# Binding the ABM domain protein from Edwardsiella: what each antibody mutation did

The starting antibody covered a mostly greasy patch on its target, an ABM domain-containing protein from Edwardsiella. A helix supplied Glu68, Phe73, Leu77 and Ile80, a loop ran from Glu81 through Gly82 and Arg83 to Cys84, and a strand added Val87, Glu88 and Ile89. Structures and outcomes alike were computed: the verdicts reflect predicted interface quality, and no experiment stands behind them.

Target: MSEVRIVATLVASAGQQEAVRHAALQLVEPSRAEAGNVRYDLHQEEGQAATLVFFEIWQSPQALTQHEKSAHFAAFLQAIEGRCASVEITRLRQIA

Starting antibody, heavy then light variable domain: VH: QVQLVQSGAEVKKPGASVKVSCKASGYTSNGDAISWVRQAPGQGLEWMGWILPIFSVTNYAQKLQGRVTMTTDTSTSTAYMELRSLRSDDTAVYYCARFNFFSIKQDGLWGRGTLVTVSS VL: DIQMTQSPSSVSASVGDRVTITCRASQGINNRLAWYQQKPGKAPKLLIYAGSSLQSGVPSRFSGSGSGTDFTLTISSLQPEDFATYYCQQYGSPSLTFGGGTKVEIK

Co-folded model of the target and the binder:
Amino acid sequence: MSEVRIVATLVASAGQQEAVRHAALQLVEPSRAEAGNVRYDLHQEEGQAATLVFFEIWQSPQALTQHEKSAHFAAFLQAIEGRCASVEITRLRQIA
Amino acid sequence: QVQLVQSGAEVKKPGASVKVSCKASGYTSNGDAISWVRQAPGQGLEWMGWILPIFSVTNYAQKLQGRVTMTTDTSTSTAYMELRSLRSDDTAVYYCARFNFFSIKQDGLWGRGTLVTVSS
Amino acid sequence: DIQMTQSPSSVSASVGDRVTITCRASQGINNRLAWYQQKPGKAPKLLIYAGSSLQSGVPSRFSGSGSGTDFTLTISSLQPEDFATYYCQQYGSPSLTFGGGTKVEIK
Repeated sequence: MSEVRIVATLVASAGQQEAVRHAALQLVEPSRAEAGNVRYDLHQEEGQAATLVFFEIWQSPQALTQHEKSAHFAAFLQAIEGRCASVEITRLRQIA
Repeated sequence: QVQLVQSGAEVKKPGASVKVSCKASGYTSNGDAISWVRQAPGQGLEWMGWILPIFSVTNYAQKLQGRVTMTTDTSTSTAYMELRSLRSDDTAVYYCARFNFFSIKQDGLWGRGTLVTVSS
Repeated sequence: DIQMTQSPSSVSASVGDRVTITCRASQGINNRLAWYQQKPGKAPKLLIYAGSSLQSGVPSRFSGSGSGTDFTLTISSLQPEDFATYYCQQYGSPSLTFGGGTKVEIK
């Protein structure tokens, strides 16, 4: 079983902070309810109201794929489409 | 500067499949989707679908559901569009284009097109 | 899918004329509207994004306007190189549908 560890950083475009924040918040509980989810935590960067950070751990690459195919993920993507200045996804290997 | 380089023209028989490639030469970002658009001779532009590689998410035009598959190979920065069960009315120029999924701003980056001819 | 109704389907015009092309979306698209110019044998060229934002390198005689469901491309003084087909495209939904096109022809 190969866990997948992700840090996802979203920077909302000017005037889109509340819409992106709301969409991100709506994503949390349905994602935590997925059988393959180990961790799903949403953060706002201190001092940077437009910057949101997800910490995610999935049981396997297949679990992540199922998440990305879910209805709640589709709704999230639709809600943030065109509203971000940047989206960065970092896949991590735990080394300590 | 980024270019989208498409595979060469193809001639196919009805019932066959075609797979067109679109390679990005240069920098791309996490938010870049690849959209596929076709144009039959003398006709307008028809959107076929897009793939957002960062999440492996696809969205296909309703008309093409079940016949089209879009994939990427991130190691070669190449997107693919496969159209199955070809018919003569699939004869068209097939374009790939970059679509910025997360931003309202678009940059207008298009491939030069790939002619696919379907004939008996 | 959001349907895009583009009009007119063609227009005959002379150099120097003002040309107006309209697109109507079947539902609101939050100004996610692009205008393209296409010449025979070439890929479409982006002119306008976000309803009214002029793409870099595009002449200022091109302008976009409108909001909600109704959008307009205007060429303030038609030049010889502007004889082409023009398309709108919405990107306010997951489906990126095009209008039917407007062929601008020399009179």

Residues are numbered sequentially along each chain, not by an antibody scheme. In the starting model, the second heavy loop (CDR-H2) laid Ile54, Phe55 and Val57 against the helix and strand. The third (CDR-H3) placed Phe101 and Phe102 against the helix end and paired its backbone with target residues 82 to 84. Heavy Asn30 hydrogen-bonded to Glu88, and light Arg32 reached the backbone of Gly82.

## 1. Heavy Phe102Tyr

This mutation in CDR-H3 brought a large predicted loss, so the starting design remained the best design so far. Phe102 had been buried against target Leu77, Ile80 and Val87, while its backbone bonded to Gly82, Arg83 and Cys84. With tyrosine, the model could not settle on a trustworthy placement. The likely reason is that the added hydroxyl sat poorly among such greasy neighbours.

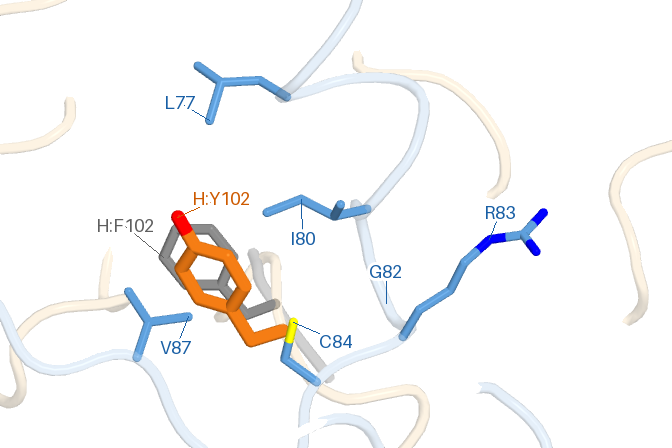
Heavy Phe102Tyr, laid onto the earlier design's pose, with target Leu77, Ile80, Gly82, Arg83, Cys84 and Val87; the old side chain is gray, the new one orange and the target residues blue. Throughout, dashed lines are the polar contacts of just the one model drawn; the text goes by what most predictions agree on, which may be fewer bonds.

## 2. Heavy Ser103Glu

Next door in CDR-H3, glutamate replaced serine, and the design became far less likely to bind, by the model. It was dropped. Ser103 had only grazed target Gly82 and Cys84, so little contact was there to lose, yet the variant had no reliable predicted pose. One plausible cause is the new negative charge, placed near a surface that already carried the acidic Glu81.

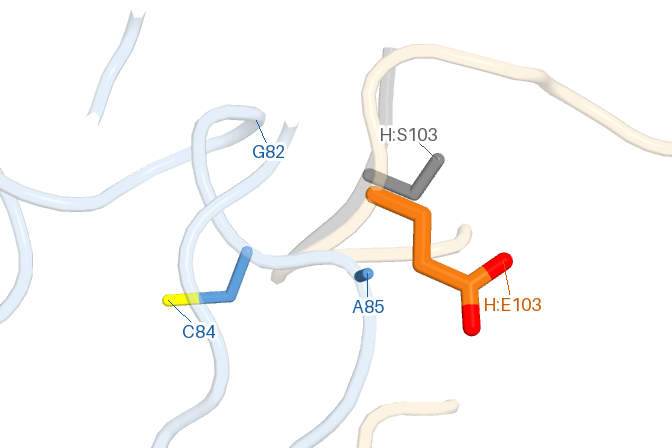
Heavy Ser103Glu with target Gly82, Cys84 and Ala85.

## 3. Light Tyr91Thr

This mutation in the third light loop (CDR-L3) left the prediction about where it was, and the best design so far did not change. Tyr91 had made only slight contact with target Glu81, and so did threonine. Elsewhere, heavy Asn30 gained a hydrogen bond to the backbone of Val87, and light Arg32 switched from the backbone of Gly82 to that of Glu81. A large aromatic ring seemed unnecessary at this edge.

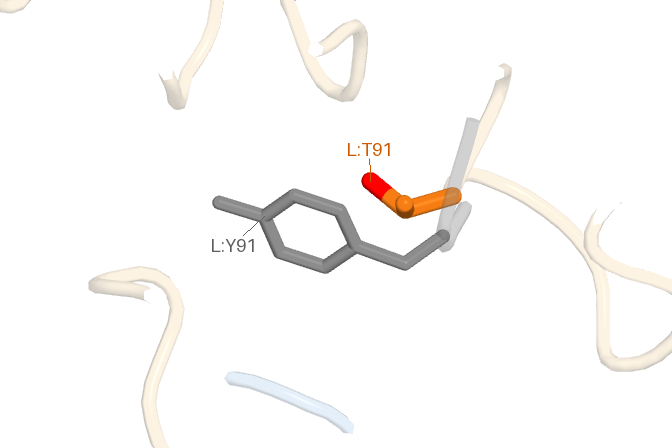
Light Tyr91Thr, with no target residue close enough to be drawn.

## 4. Heavy Ser56Arg with light Arg32Gly

Together, these two mutations were predicted to bind worse, a plain loss though not among the largest, and neither was kept. Heavy Ser56, in CDR-H2, had lightly touched target Glu68; light Arg32, in CDR-L1, had hydrogen-bonded to the backbone of Gly82. No dependable pose emerged for the pair. Glycine has no side chain with which to replace the arginine's bond, which may have contributed, but the trial cannot divide the blame.

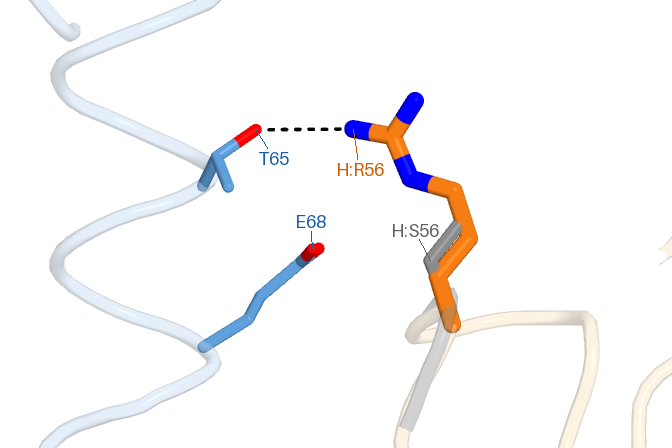
Heavy Ser56Arg with target Thr65 and Glu68.

## 5. Heavy Phe55Tyr

A single hydroxyl added in CDR-H2 led to a large predicted loss, and phenylalanine stayed. Phe55 had nestled among target Glu68, Phe73, Leu77 and Ile89, the broadest side-chain contact in the starting interface. The tyrosine variant gave no pose worth reading for contacts. As the surroundings were largely greasy, the extra polar group was probably unwelcome.

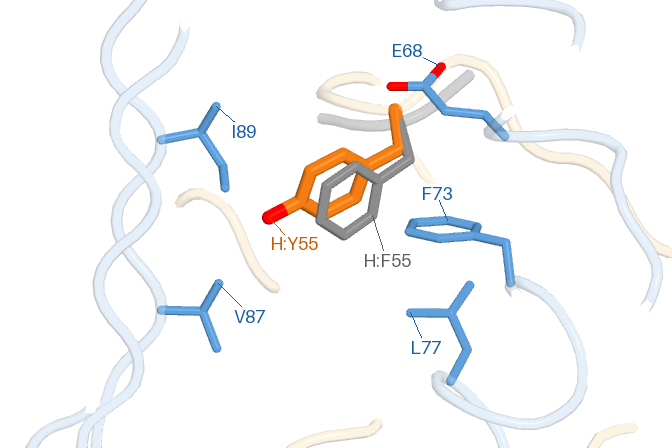
Heavy Phe55Tyr, laid onto the earlier design's pose, with target Glu68, Phe73, Leu77, Val87 and Ile89.

## 6. Heavy Val57Trp

Tryptophan at this CDR-H2 position was predicted to bind far worse, so valine remained. Val57 had rested against target Leu77, a small greasy contact. The replacement was greasy too, but much larger, and the model lost confidence in the whole arrangement. Sheer bulk is the simplest explanation, although without a reliable pose it remains a guess.

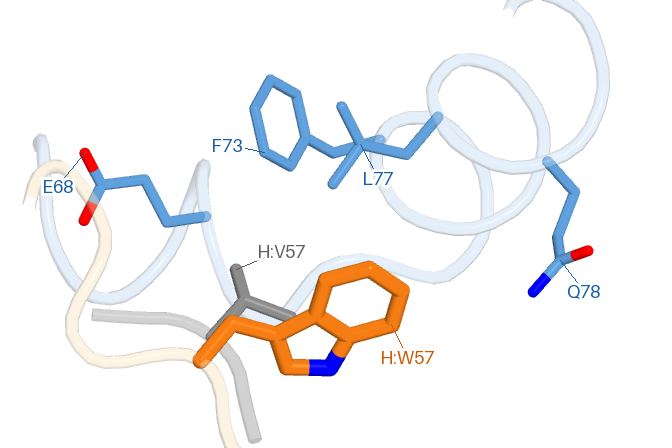
Heavy Val57Trp with target Glu68, Phe73, Leu77 and Gln78.

## 7. Heavy Phe101Tyr

Here the prediction hardly moved, and the mutation was not carried forward. Phe101, in CDR-H3, lay against target Leu77 and Glu81, with its backbone bonded to that of Gly82. Tyrosine kept all of this and added a side-chain hydrogen bond to the backbone of Leu77. The extra bond brought no clear predicted benefit; perhaps its gain was offset by the cost of taking a hydroxyl out of water.

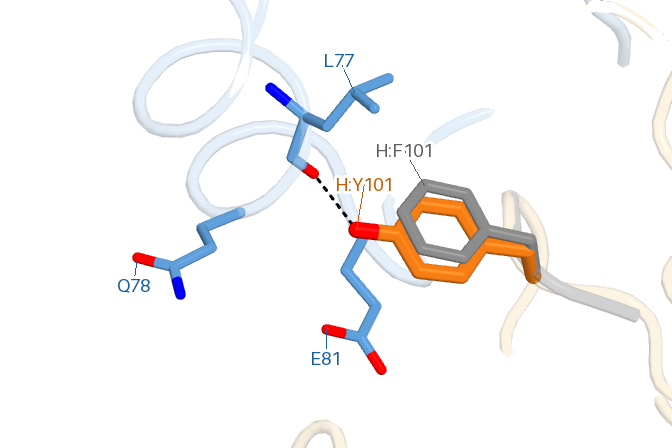
Heavy Phe101Tyr with target Leu77, Gln78 and Glu81.

## 8. Heavy Val57Ile with heavy Ile104Pro

This pair produced a large predicted loss, and both mutations were discarded. Val57 had touched target Leu77, while Ile104, in CDR-H3, had joined its backbone to that of Gly82. Neither contact could be traced in the variant, which lacked a believable pose. Proline stiffens a chain and has no backbone NH, so it may have disturbed the loop, but the effect of isoleucine was not separated from it.

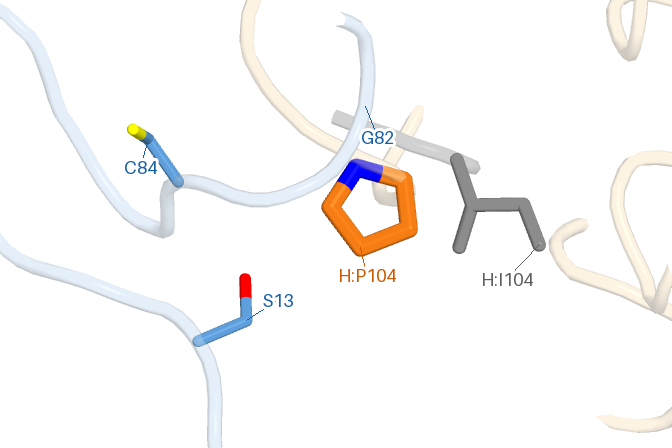
Heavy Ile104Pro with target Ser13, Gly82 and Cys84.

## 9. Heavy Phe99Arg with heavy Ser103Arg

These two CDR-H3 mutations gave a predicted gain and together became the best design so far. Phe99 had merely brushed target Glu81; Arg99 formed a salt bridge with it. Ser103 had skimmed Gly82 and Cys84; the side chain of Arg103 hydrogen-bonded to the backbone of Ala85. There was a price: Ile104 lost its backbone bond to Gly82, and light Arg32 moved from the backbone of Gly82 to that of Glu81. Pairing opposite charges at Glu81 is a sensible explanation, but this trial alone could not say which arginine mattered.

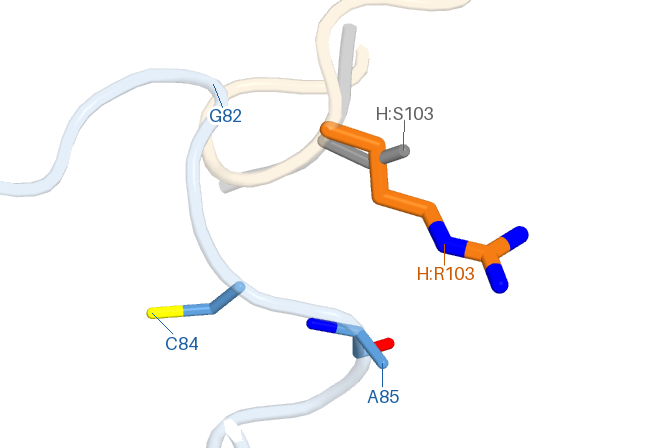
Heavy Ser103Arg with target Gly82, Cys84 and Ala85.

## 10. Heavy Val57Tyr

Added to the two arginines, tyrosine at 57 was predicted to bind better and was carried forward. Both valine and tyrosine lay against target Leu77, so the listed contacts do not explain the gain. A ring offers more surface than valine and is smaller than tryptophan's, which had fared badly here in the earlier background. An intermediate aromatic size may therefore have suited the spot.

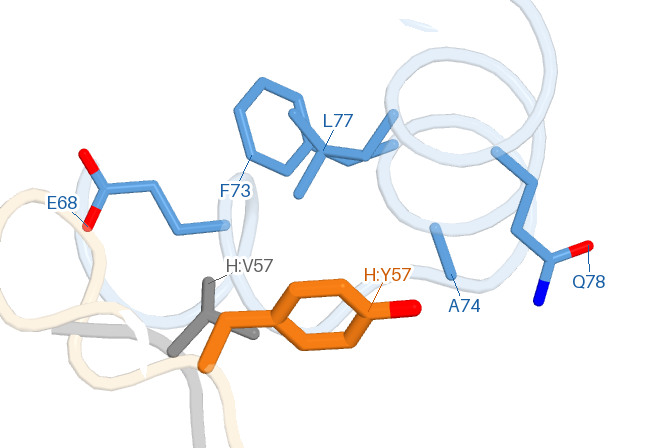
Heavy Val57Tyr with target Glu68, Phe73, Ala74, Leu77 and Gln78.

## 11. Heavy Arg103Thr

Replacing one of the newer arginines with threonine made almost no predicted difference, and Arg103 was retained. Its side-chain hydrogen bond to the backbone of Ala85 gave way to simple contact between Thr103 and Ala85. The change also relieved a close approach between light Arg32 and target Arg83, two positive charges. That relief may have balanced the lost bond.

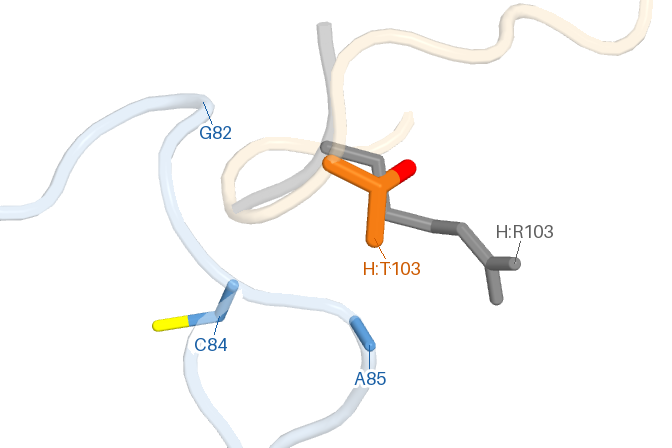
Heavy Arg103Thr with target Gly82, Cys84 and Ala85.

## 12. Heavy Arg99Gln

Glutamine at 99 made the design far less likely to bind, by the model, so arginine stayed. Arg99 had held a salt bridge with target Glu81, whereas Gln99 kept no lasting contact with the target. Glutamine is polar but uncharged, which suggests that the positive charge was what counted. This trial isolated Arg99, and in this background the prediction depended on it.

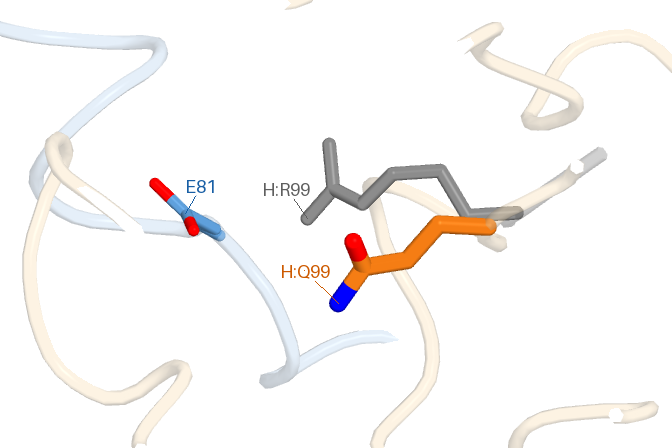
Heavy Arg99Gln with target Glu81.

## 13. Heavy Phe102Gln

At the centre of CDR-H3, glutamine in place of phenylalanine caused another large predicted loss, and the mutation went no further. Phe102 was now set against target Ile80 and Val87, with its backbone still bonded to Gly82, Arg83 and Cys84. The variant had no pose the model could stand behind. A polar amide is a poor substitute for an aromatic ring between two greasy residues.

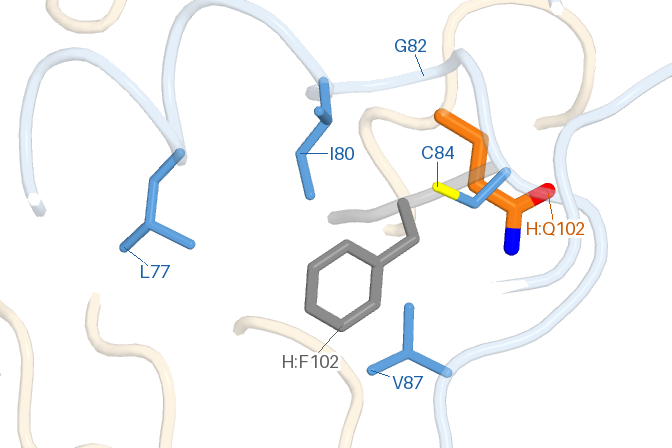
Heavy Phe102Gln, laid onto the earlier design's pose, with target Leu77, Ile80, Gly82, Cys84 and Val87.

## 14. Light Tyr91Arg

Arginine at this CDR-L3 position yielded a predicted gain and joined the best design so far. The direct contacts do not account for it: Tyr91 and Arg91 alike made only marginal contact with target Glu81. Attraction between opposite charges can act beyond close contact, so a positive residue near Glu81 may have helped. Neutral threonine, tried earlier, had made no real difference.

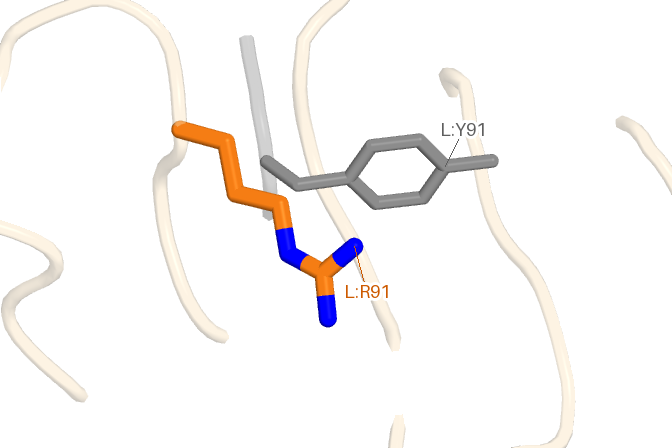
Light Tyr91Arg, with no target residue close enough to be drawn.

## 15. Heavy Tyr57Ile with heavy Phe101Ser

This double mutation was predicted to bind far worse, and neither part was adopted. Tyr57 had covered target Ala74 and Leu77; Phe101 had covered Leu77 and Glu81 and bonded through its backbone to Gly82. No secure pose remained. Both changes removed an aromatic ring from around Leu77, a likely source of trouble, though their separate shares are unknown.

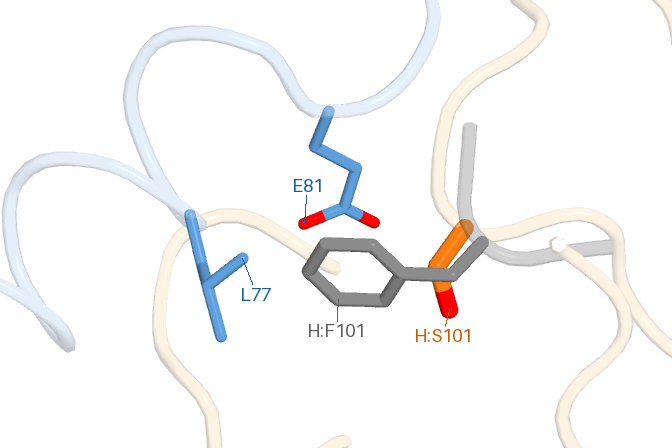
Heavy Phe101Ser with target Leu77 and Glu81.

## 16. Heavy Phe102Leu with heavy Arg103Val

The pair suffered a large predicted loss and was set aside, even though many contacts survived. Leu102 kept the backbone bonds to Gly82, Arg83 and Cys84 and touched Cys84 and Val87, but no longer Ile80. Val103 lost the bond to Ala85 and only skimmed Gly82. Elsewhere, Phe55 reached Val87, Phe101 reached Ile80 and Ile104 met Gly82, while Asn30 lost its bond to the backbone of Val87 and Ile54 left Ile89. Leucine is greasy but lacks a ring, which may have mattered; the two mutations cannot be told apart.

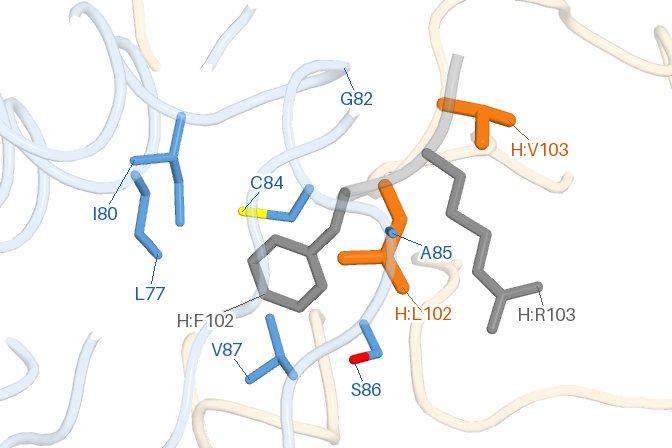
Heavy Phe102Leu and Arg103Val with target Leu77, Ile80, Gly82, Cys84, Ala85, Ser86 and Val87.

## 17. Heavy Phe101Leu with heavy Phe102Tyr

With both neighbouring phenylalanines changed, the design was again much less likely to bind, by the model, and the originals stayed. Phe101 had leaned on target Leu77 and Glu81, Phe102 on Ile80 and Val87, and both had backbone bonds to the loop. None of this could be read from the variant. Tyrosine at 102 had already failed alone in the starting background, so it may have been enough here; the part played by Leu101 is unclear.

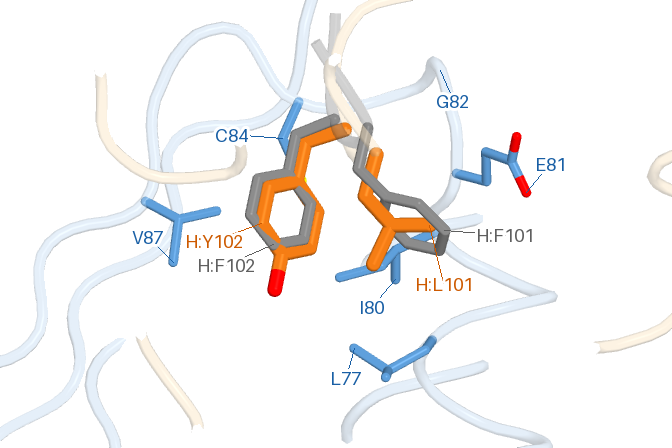
Heavy Phe102Tyr and Phe101Leu with target Leu77, Ile80, Glu81, Gly82, Cys84 and Val87.

## 18. Light Gly92Ser

Serine in place of glycine in CDR-L3 left the predicted outcome essentially level, and glycine was kept. Gly92 had just met target Gln78, and Ser92 held no steady contact at all. So slight a touch probably contributed little, and a small polar side chain at this edge did no evident harm.

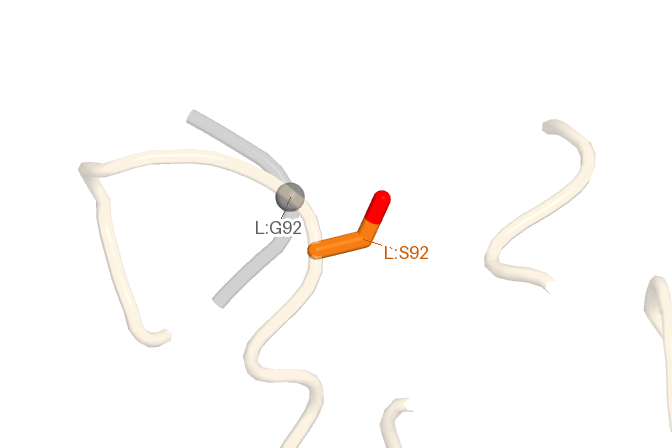
Light Gly92Ser, with no target residue close enough to be drawn.

## The overall best design

The best design overall was the one reached with light Tyr91Arg. It carried heavy Val57Tyr, Phe99Arg and Ser103Arg as well, and was predicted to bind far better than the starting antibody, with a confidently modelled interface.

Final antibody, heavy then light variable domain: VH: QVQLVQSGAEVKKPGASVKVSCKASGYTSNGDAISWVRQAPGQGLEWMGWILPIFSYTNYAQKLQGRVTMTTDTSTSTAYMELRSLRSDDTAVYYCARRNFFRIKQDGLWGRGTLVTVSS VL: DIQMTQSPSSVSASVGDRVTITCRASQGINNRLAWYQQKPGKAPKLLIYAGSSLQSGVPSRFSGSGSGTDFTLTISSLQPEDFATYYCQQRGSPSLTFGGGTKVEIK

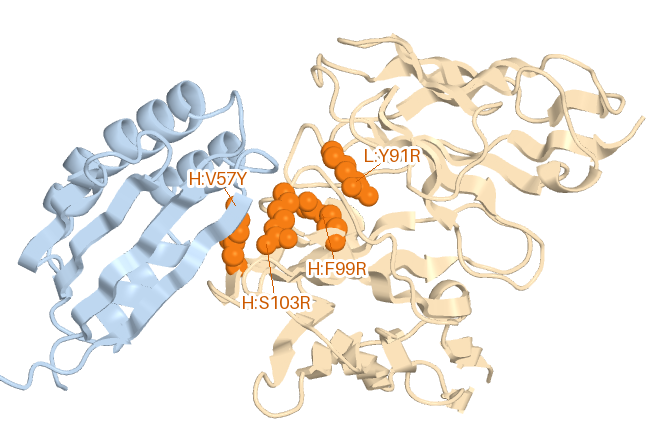
The whole final complex, with the target pale blue, the binder pale orange and the side chains that differ from the start shown as orange spheres.

## What this target wants from a binder

The predictions favored an aromatic, greasy core from the heavy chain. At 102, phenylalanine against Ile80 and Val87 was the clearest requirement: tyrosine and glutamine each failed alone, and leucine failed alongside a second mutation. At 55, phenylalanine suited the pocket formed by Glu68, Phe73, Leu77 and Ile89, and tyrosine did not. Position 101 was more forgiving, since tyrosine matched phenylalanine; serine and leucine appeared only in failed pairs, so they remain doubtful rather than excluded.

At 57, tyrosine over Ala74 and Leu77 was favored above valine. Tryptophan failed, though before the other gains were in place, and isoleucine was tried only in failing pairs.

Around Glu81, the predictions favored positive charge. Heavy Arg99 was strongly supported, because glutamine could not replace it, and light Arg91 helped without a clear contact to explain why. At heavy 103, arginine and threonine were about equal, so the hydrogen bond to Ala85 looked dispensable, while glutamate was strongly disfavored in the starting design.

The backbone pairing of CDR-H3 with Gly82, Arg83 and Cys84 is worth preserving, but it was not sufficient: the Leu102 variant kept it and still fell far behind. Proline at 104 is best treated with caution, as it was never tested alone. Heavy Asn30 and Ile54 also made contacts in the final model, but neither was mutated, so their importance is unknown.